Engineer: The binder covers a patch of helices, strands and loops on a bacterial antibiotic biosynthesis monooxygenase.

The target sequence is MYTLIARWTIKEDCAPQACTALRQLARAVRKNEPDTLLYLIHLPDPKGLSLPTQSPLVVTFFEVYRNKAAFLAHLNGKIFQAFVARHRDLFLTTTATGDDGKPVVSPFVLVDALRREAGYVRRAAATG

The starting nanobody is QVQLVESGGGLVQAGDSLRLSCAASGRTSSIYAMAWFRQAPGKEREFVAAIFWSSGKKYYADSVRGRFTISKDNAKNTVNLRMNSLKSEDTAIYYCAATDDEIRLFIINFSFYQYWGQGTQVTVSS

A model of the two together, with the target as the first chain:
């Protein structure tokens, strides 16, 4: 198992479009990536507890892959690559430019690979 | 494991050129990419340039594109950074970094790199 948390930041005034795009991303991953075992996309709950206080524009991904190779396949795959190419303007990004003039674009603010020490998942938590 | 040693830092004047080198040793056959990062006093480490080992593809931060050139020498397992038209804003400790991880999307993120040199100081006086 390869488990991680990732975070992106939505640009100001882009939340409706970003949320629509992210829902489409989650559906496409579920349909086409059987080795992406868990792919949950969260926004802060405006009625929820936050310590420290979080921006309402922070997106948190909970992700589990069969192995690291499955994570690499997701990142290099057509679904994720098309998503970034189509929707990059909805998120804060970091870029560099290749010698061919083409950019590398990353929306990731955080990627934290995690080793599960303990815990469980109930079937009711898997349905949302 | 991989060991990295930088050289070529120094004190120069604005407009000058400087060449940094980074020699890699150890298990270098697994290196996927090598990069230069820099850190000015009171600032976070920032991406400068990267080169993919197999393809030779190169990437630059916008602040250095057109002035800096990254290159590699496979025979010597070295990566070089030629820095032209230096500015006072280029003053920093320059670090060589390497990764054996295949995630090319993260090449601009310093936490992606597992192996680091000790750094070489570049000072550009106005």
């Amino acid at each position: 198992m390869y488990t991680l948390i990732a975070r992106w930041t939505i640009k100001e005034d882009c939340a409706p479009q970003a949320c629509t795009a992210l829902r489409q991303l989650a559906r496409a991953v579920r349909k086409n990536e059987p080795d992406t075992l868990l792919y949950l996309i969260h926004l802060p709950d405006p009625k929820g507890l936050s310590l420290p206080t979080q921006s309402p524009l922070v997106v948190t991904f909970f992700e589990v892959y069969r192995n690291k190779a499955a994570f690499l396949a997701h990142l290099n795959g057509k679904i994720f690559q098309a998503f970034v190419a189509r929707h990059r303007d909805l998120f804060l990004t970091t870029t560099a430019t290749g010698d061919d003039g083409k950019p590398v674009v990353s929306p990731f603010v955080l990627v934290d690979a995690l080793r599960r020490e303990a815990g469980y998942v109930r079937r009711a938590a898997a349905t949302g | 494991q991989v060991q990295l040693v930088e050289s070529g830092g120094g004190l120069v004047q604005a407009g000058d050129s400087l060449r940094l080198s980074c020699a890699a040793s150890g298990r270098t056959s697994s290196i996927y990419a090598m990069a230069w990062f820099r850190q000015a006093p009171g600032k976070e480490r920032e991406f400068v340039a990267a080169i993919f080992w197999s393809s030779g593809k190169k990437y630059y931060a916008d602040s250095v594109r057109g002035r800096f050139t990254i290159s590699k020498d496979n025979a010597k397992n070295t990566v070089n950074l030629r820095m032209n038209s230096l500015k006072s804003e280029d003053t920093a400790i320059y670090y060589c970094a390497a990764t054996d991880d295949e995630i090319r999307l993260f090449i601009i993120n310093f936490s992606f790199y597992q192996y680091w040199g000790q750094g070489t100081q570049v000072t550009v006086s106005s």

Where do they meet?

Analyst: Numbering sequentially along each chain, the binder's CDR3 reaches target helix residues Lys68, Leu72 and Leu75 and the nearby strands, while CDR2 and the framework follow the target from Ala96 to Asp99. All structures and binding effects here are computed estimates, untested by experiment.

Engineer: With Ile108Glu in the binder's CDR3, is binding tightened or loosened?

Analyst: Greatly loosened, by the prediction. Isoleucine rests against the target's Thr94 and Thr95, whereas the mutant has no reliable placement. Burying a charge against that strand is probably costly.

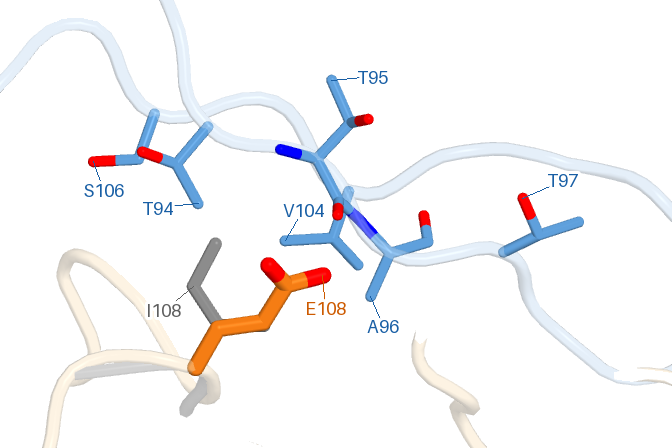
Ile108Glu overlaid on the earlier pose near target Thr94 and Thr95, with the old side chain gray, the new one orange and target residues blue. Only one of the repeated predictions is pictured each time, with dashes for its possible hydrogen bonds; the text goes by what most predictions agree on, which may be fewer bonds.

Engineer: If Ile107Arg in CDR3 were the only change, would binding stay the same?

Analyst: No, it is predicted to decrease. Ile107 has no lasting target contact, yet with arginine the docking becomes uncertain. Contacts don't explain this; the isoleucine may support the loop's shape.

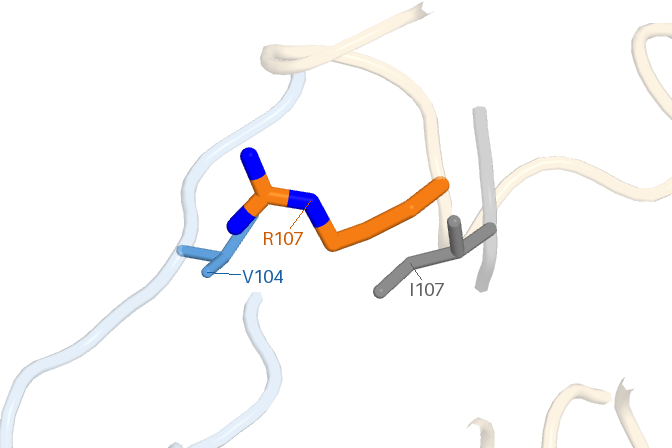
Ile107Arg near target Val104.

Engineer: Does Phe106Met, also in CDR3, favour binding or disfavour it?

Analyst: Neither, in the model. Methionine keeps the ring's contacts with target Leu75, Phe108 and Val111 but loses Phe71, and binder Leu105 leaves target Phe108. The aromatic ring seems dispensable.

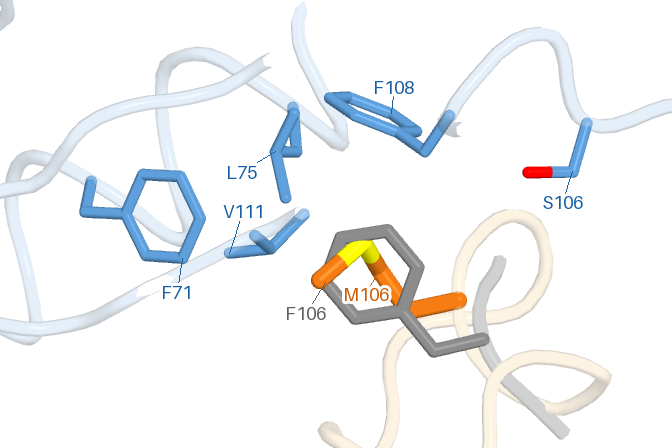
Phe106Met among target Phe71, Leu75, Phe108 and Val111.

Engineer: Is the CDR3 mutant Ile103Arg predicted to improve on the working design?

Analyst: No, it is a step backward. Isoleucine lies against target Phe71, Leu72 and Leu75, and the mutant finds no dependable pose. That greasy surface probably suits a long, charged side chain poorly.

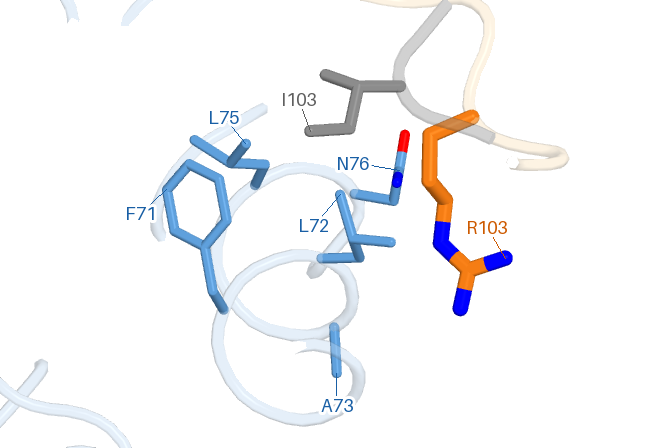
Ile103Arg beside target Phe71, Leu72 and Leu75.

Engineer: Rate Leu105Gly in CDR3: helps, hurts or neutral?

Analyst: Neutral, as computed. Leucine's packing against target Phe80, Ser106 and Phe108 disappears, while binder Lys58 gains a backbone hydrogen bond with target Asp99. Whether that compensates is unclear.

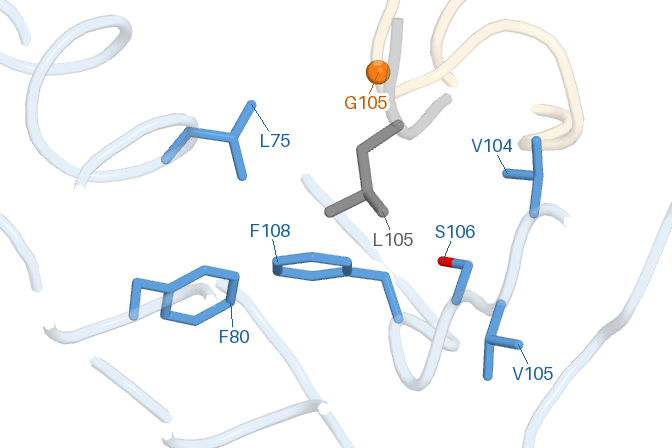
Leu105Gly near target Phe80, Ser106 and Phe108.

Engineer: Does Lys58Arg in CDR2 tighten or loosen binding?

Analyst: Seemingly neither, in the prediction. Arginine keeps the backbone-to-backbone hydrogen bond with target Asp99 and adds packing and a salt bridge there. Charge pairs exposed to water often yield little, which may apply here.

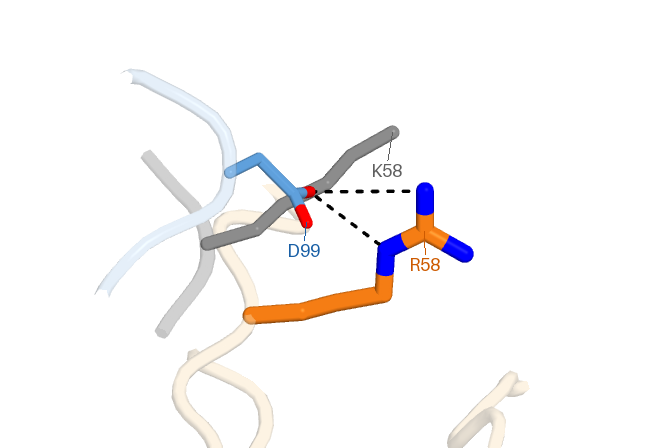
Lys58Arg beside target Asp99.

Engineer: With only Arg104Leu in CDR3, would binding remain the same?

Analyst: Yes, that is the expectation. Arginine grazes target Val104 and leucine settles against it, but the added hydrophobic contact seems too small to matter.

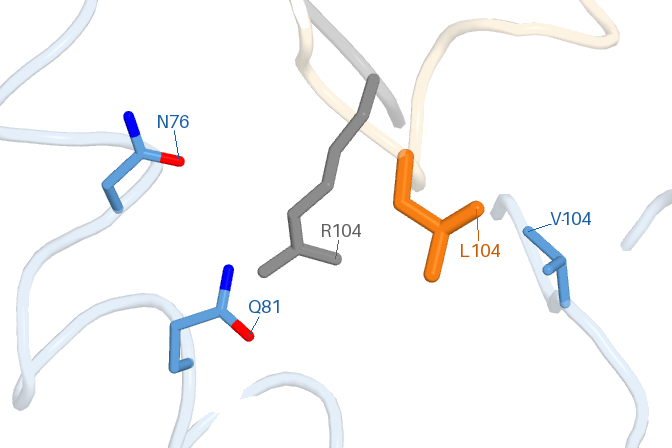
Arg104Leu near target Asn76, Gln81 and Val104.

Engineer: Is binding favoured or disfavoured by Leu105Ile?

Analyst: Neither, the model suggests. Leucine's packing gives way to glancing contacts with target Phe80, Ser106, Phe108 and their neighbours. As with glycine, this design tolerates a looser fit.

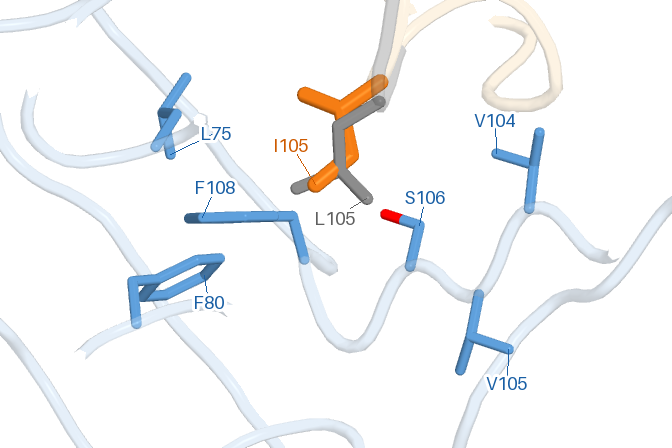
Leu105Ile among target Leu75, Phe80, Ser106 and Phe108.

Engineer: Would Lys57Asn in CDR2 be an improvement?

Analyst: No, it is predicted to be roughly equal. Lysine only brushes target Asp100 here, so little is lost when asparagine makes no stable contact. The working design is still the starting sequence.

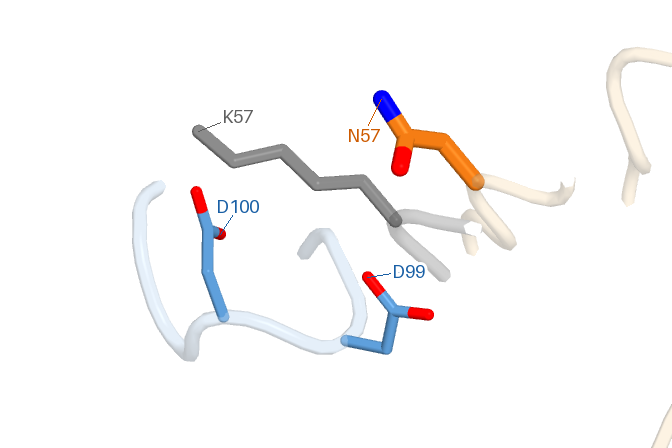
Lys57Asn near target Asp99 and Asp100.

Engineer: How does Asn109Gln in CDR3 rate: helpful, harmful or neutral?

Analyst: Helpful, by the prediction. Asparagine scarcely reaches target Ser106 and Phe108. Glutamine hydrogen-bonds to Ser106 and the Phe108 backbone, and packs against Phe108. Its extra methylene probably brings the amide within range. This mutant becomes the working design.

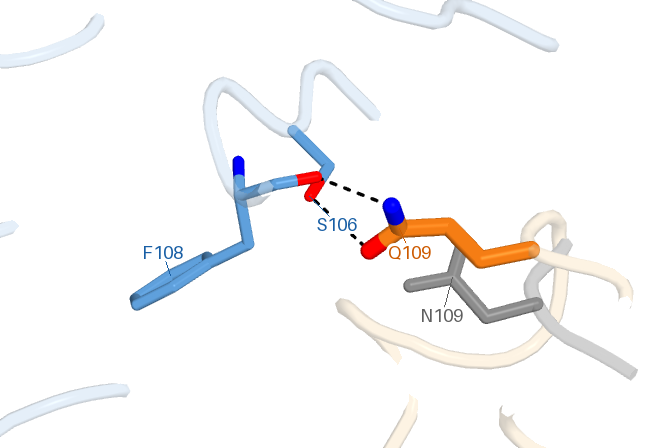
Asn109Gln beside target Ser106 and Phe108.

Engineer: With Lys57Tyr, is binding tighter or looser?

Analyst: Much looser, in the model. In the new working design, Lys57 forms a salt bridge with target Asp100. Tyrosine cannot supply that charge, and the mutant has no convincing placement.

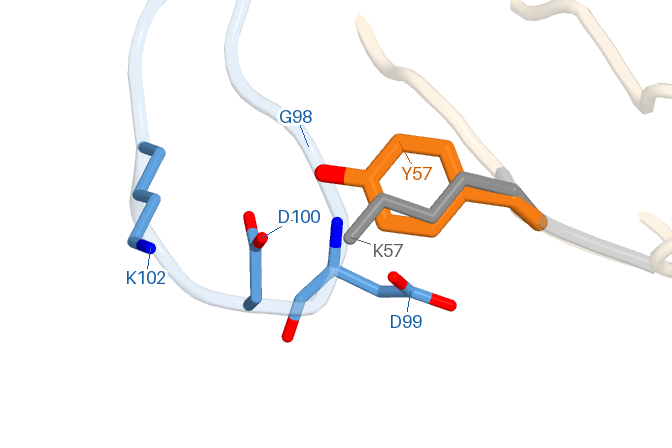
Lys57Tyr overlaid on the earlier pose near target Asp99 and Asp100.

Engineer: If Leu105Tyr were the only difference, would binding hold steady?

Analyst: No, it is expected to fall. Tyrosine meets the same target residues as leucine, Phe80, Ser106 and Phe108, and binder Gln109 even gains a hydrogen bond to target Thr94. The contacts leave the loss unexplained, though the larger ring may fit awkwardly.

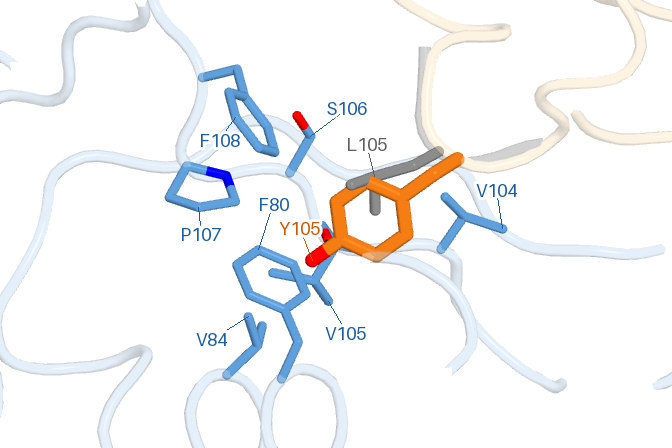
Leu105Tyr among target Phe80, Ser106 and Phe108.

Engineer: With Gln109 present, does Leu105Gly favour binding or disfavour it?

Analyst: It now disfavours predicted binding. Glycine gives up leucine's packing and merely skims target Val104. Binder Ile108 gains contact with that valine, and binder Ser111 hydrogen-bonds to the target's Val111 backbone, apparently without making up the loss. This mutation was neutral earlier, so leucine's value seems to depend on its surroundings.

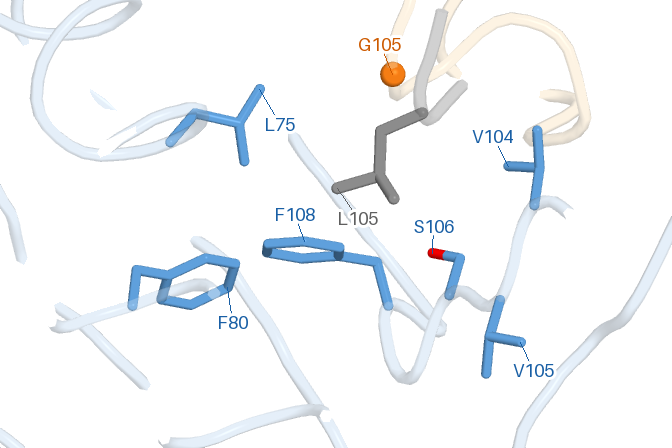
Leu105Gly near target Phe80, Val104, Ser106 and Phe108.

Engineer: Is Lys57Leu predicted to be an improvement?

Analyst: No, a large step backward. The salt bridge to target Asp100 goes, and no trustworthy pose emerges. Asparagine was tolerated before that bridge appeared, so the cause could be the lost charge, hydrophobic bulk beside an acidic loop, or both.

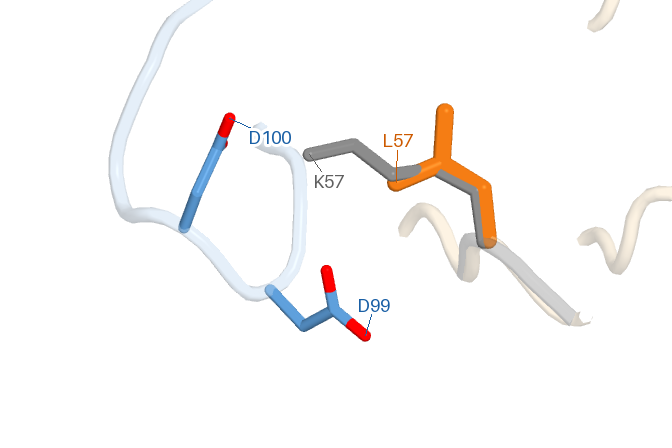
Lys57Leu overlaid on the earlier pose beside target Asp99 and Asp100.

Engineer: Rate Phe106Asp: helps, hurts or neutral?

Analyst: Neutral, as modelled. Aspartate loses target Phe71 and Val111, keeps Phe108 and hydrogen-bonds to Ser106. Elsewhere, binder Glu102 and Arg104 gain backbone hydrogen bonds with target Asn76, binder Tyr59 meets target Thr97, and binder Ile103 leaves target Leu72. New polar contacts may offset the lost packing.

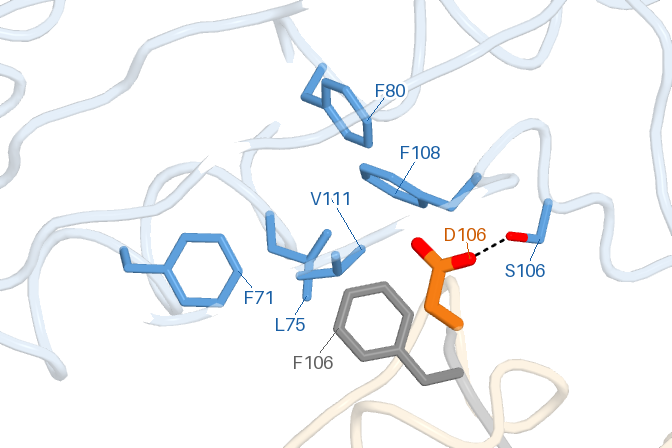
Phe106Asp among target Phe71, Ser106, Phe108 and Val111.

Engineer: Does Tyr59Ile in CDR2 tighten binding or loosen it?

Analyst: Neither, by the look of the model. Isoleucine keeps tyrosine's contact with target Val104 and trades Gly98 for Ala96, while binder Ile108 also reaches that valine. Either side chain seems able to cover this strand surface.

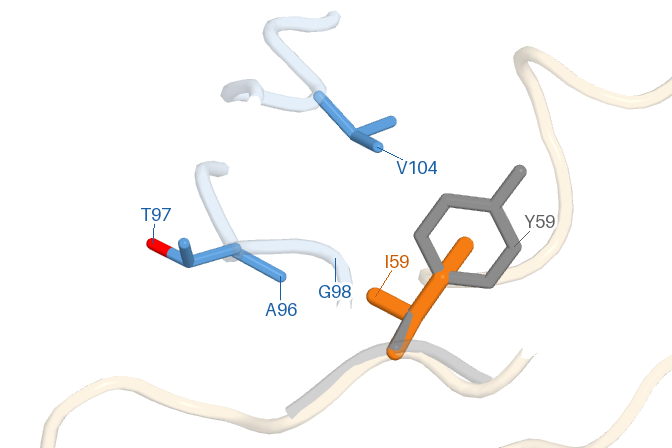
Tyr59Ile near target Ala96, Gly98 and Val104.

Engineer: With Phe112Leu in CDR3 as the only change, would binding stay the same?

Analyst: No, it is predicted to increase greatly. Phenylalanine has no persistent target contact, whereas leucine packs against target Val111. Binder Asp101 gains packing with target Lys68 and Leu72, and binder Glu102 a backbone hydrogen bond with target Asn76. Meanwhile, binder Ile103, Leu105 and Phe106 lose target Leu72, Phe80 and Phe71, respectively. The smaller side chain may let the whole loop reseat. This becomes the working design.

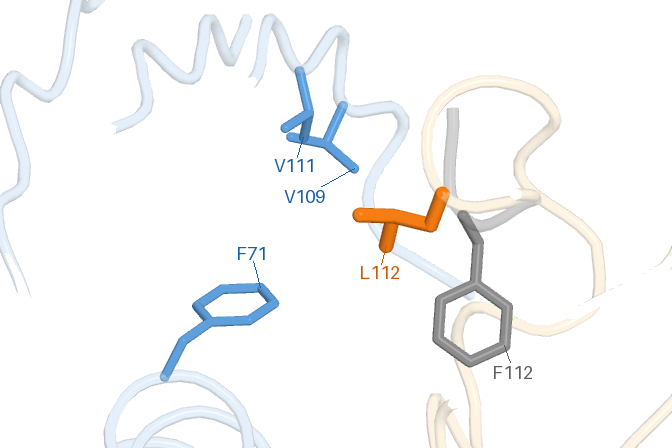
Phe112Leu near target Val109 and Val111, with the old binder overlaid on the new pose.

Engineer: Does Arg104Pro favour binding or disfavour it?

Analyst: It favours binding, in the prediction, and is kept. Arginine now packs against and hydrogen-bonds to target Asn76, which proline hardly contacts. Binder Phe110 gains target Phe108, while binder Asp101 loses its packing against target Lys68. These exchanges don't clearly explain the gain; proline may stiffen the loop in a useful shape.

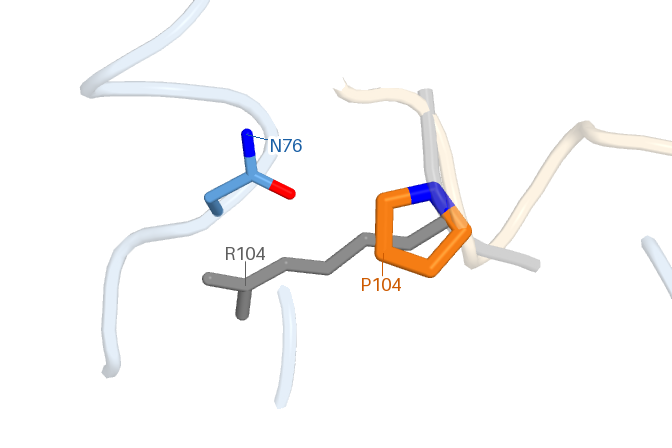
Arg104Pro beside target Asn76.

Engineer: Which design is best overall?

Analyst: The one combining Asn109Gln, Phe112Leu and Arg104Pro, which has a confidently modelled interface and is predicted to bind far better than the start.

Its sequence is QVQLVESGGGLVQAGDSLRLSCAASGRTSSIYAMAWFRQAPGKEREFVAAIFWSSGKKYYADSVRGRFTISKDNAKNTVNLRMNSLKSEDTAIYYCAATDDEIPLFIIQFSLYQYWGQGTQVTVSS

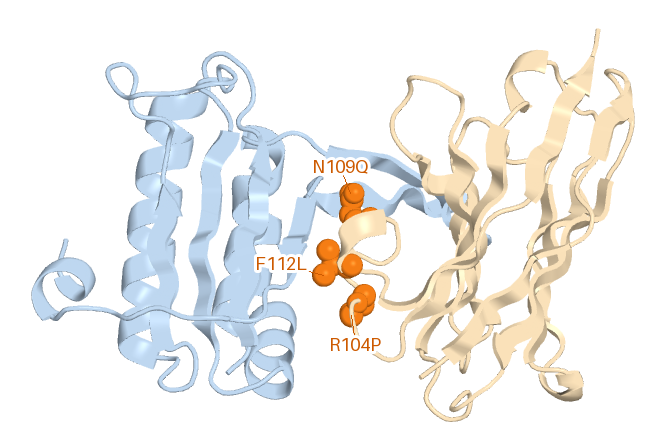
The final complex, with the target pale blue, the binder pale orange and side chains that differ from the start as orange spheres.

Engineer: What does this target want from a binder?

Analyst: The predictions favour a CDR3 that combines hydrophobic packing with well-placed hydrogen bonds. They favour binder Ile108 against the target strand at Thr94 to Ala96, Leu105 against target Phe80 and Val84, and Leu112 against target Val111. Binder Gln109 has the reach to hydrogen-bond with target Thr94 and Ser106, and proline suits binder position 104, perhaps by shaping the loop.

Around these, the final model pairs binder Asp101 with target Lys68, and the backbones of binder Lys58 and Tyr60 with target Asp99 and Thr97. Binder Phe110 and Ser111 cover the target around Leu110, although no mutation probes them. Lysine is the safest choice at binder position 57, near target Asp100, while positions 58, 59 and 106 accepted the substitutions tried.

The predictions argue against glutamate at binder position 108, arginine at 103 or 107, tyrosine or leucine at 57, and, once Gln109 is present, glycine or tyrosine at 105. A mutation that looks harmless in one design needs checking again when the rest of the binder changes.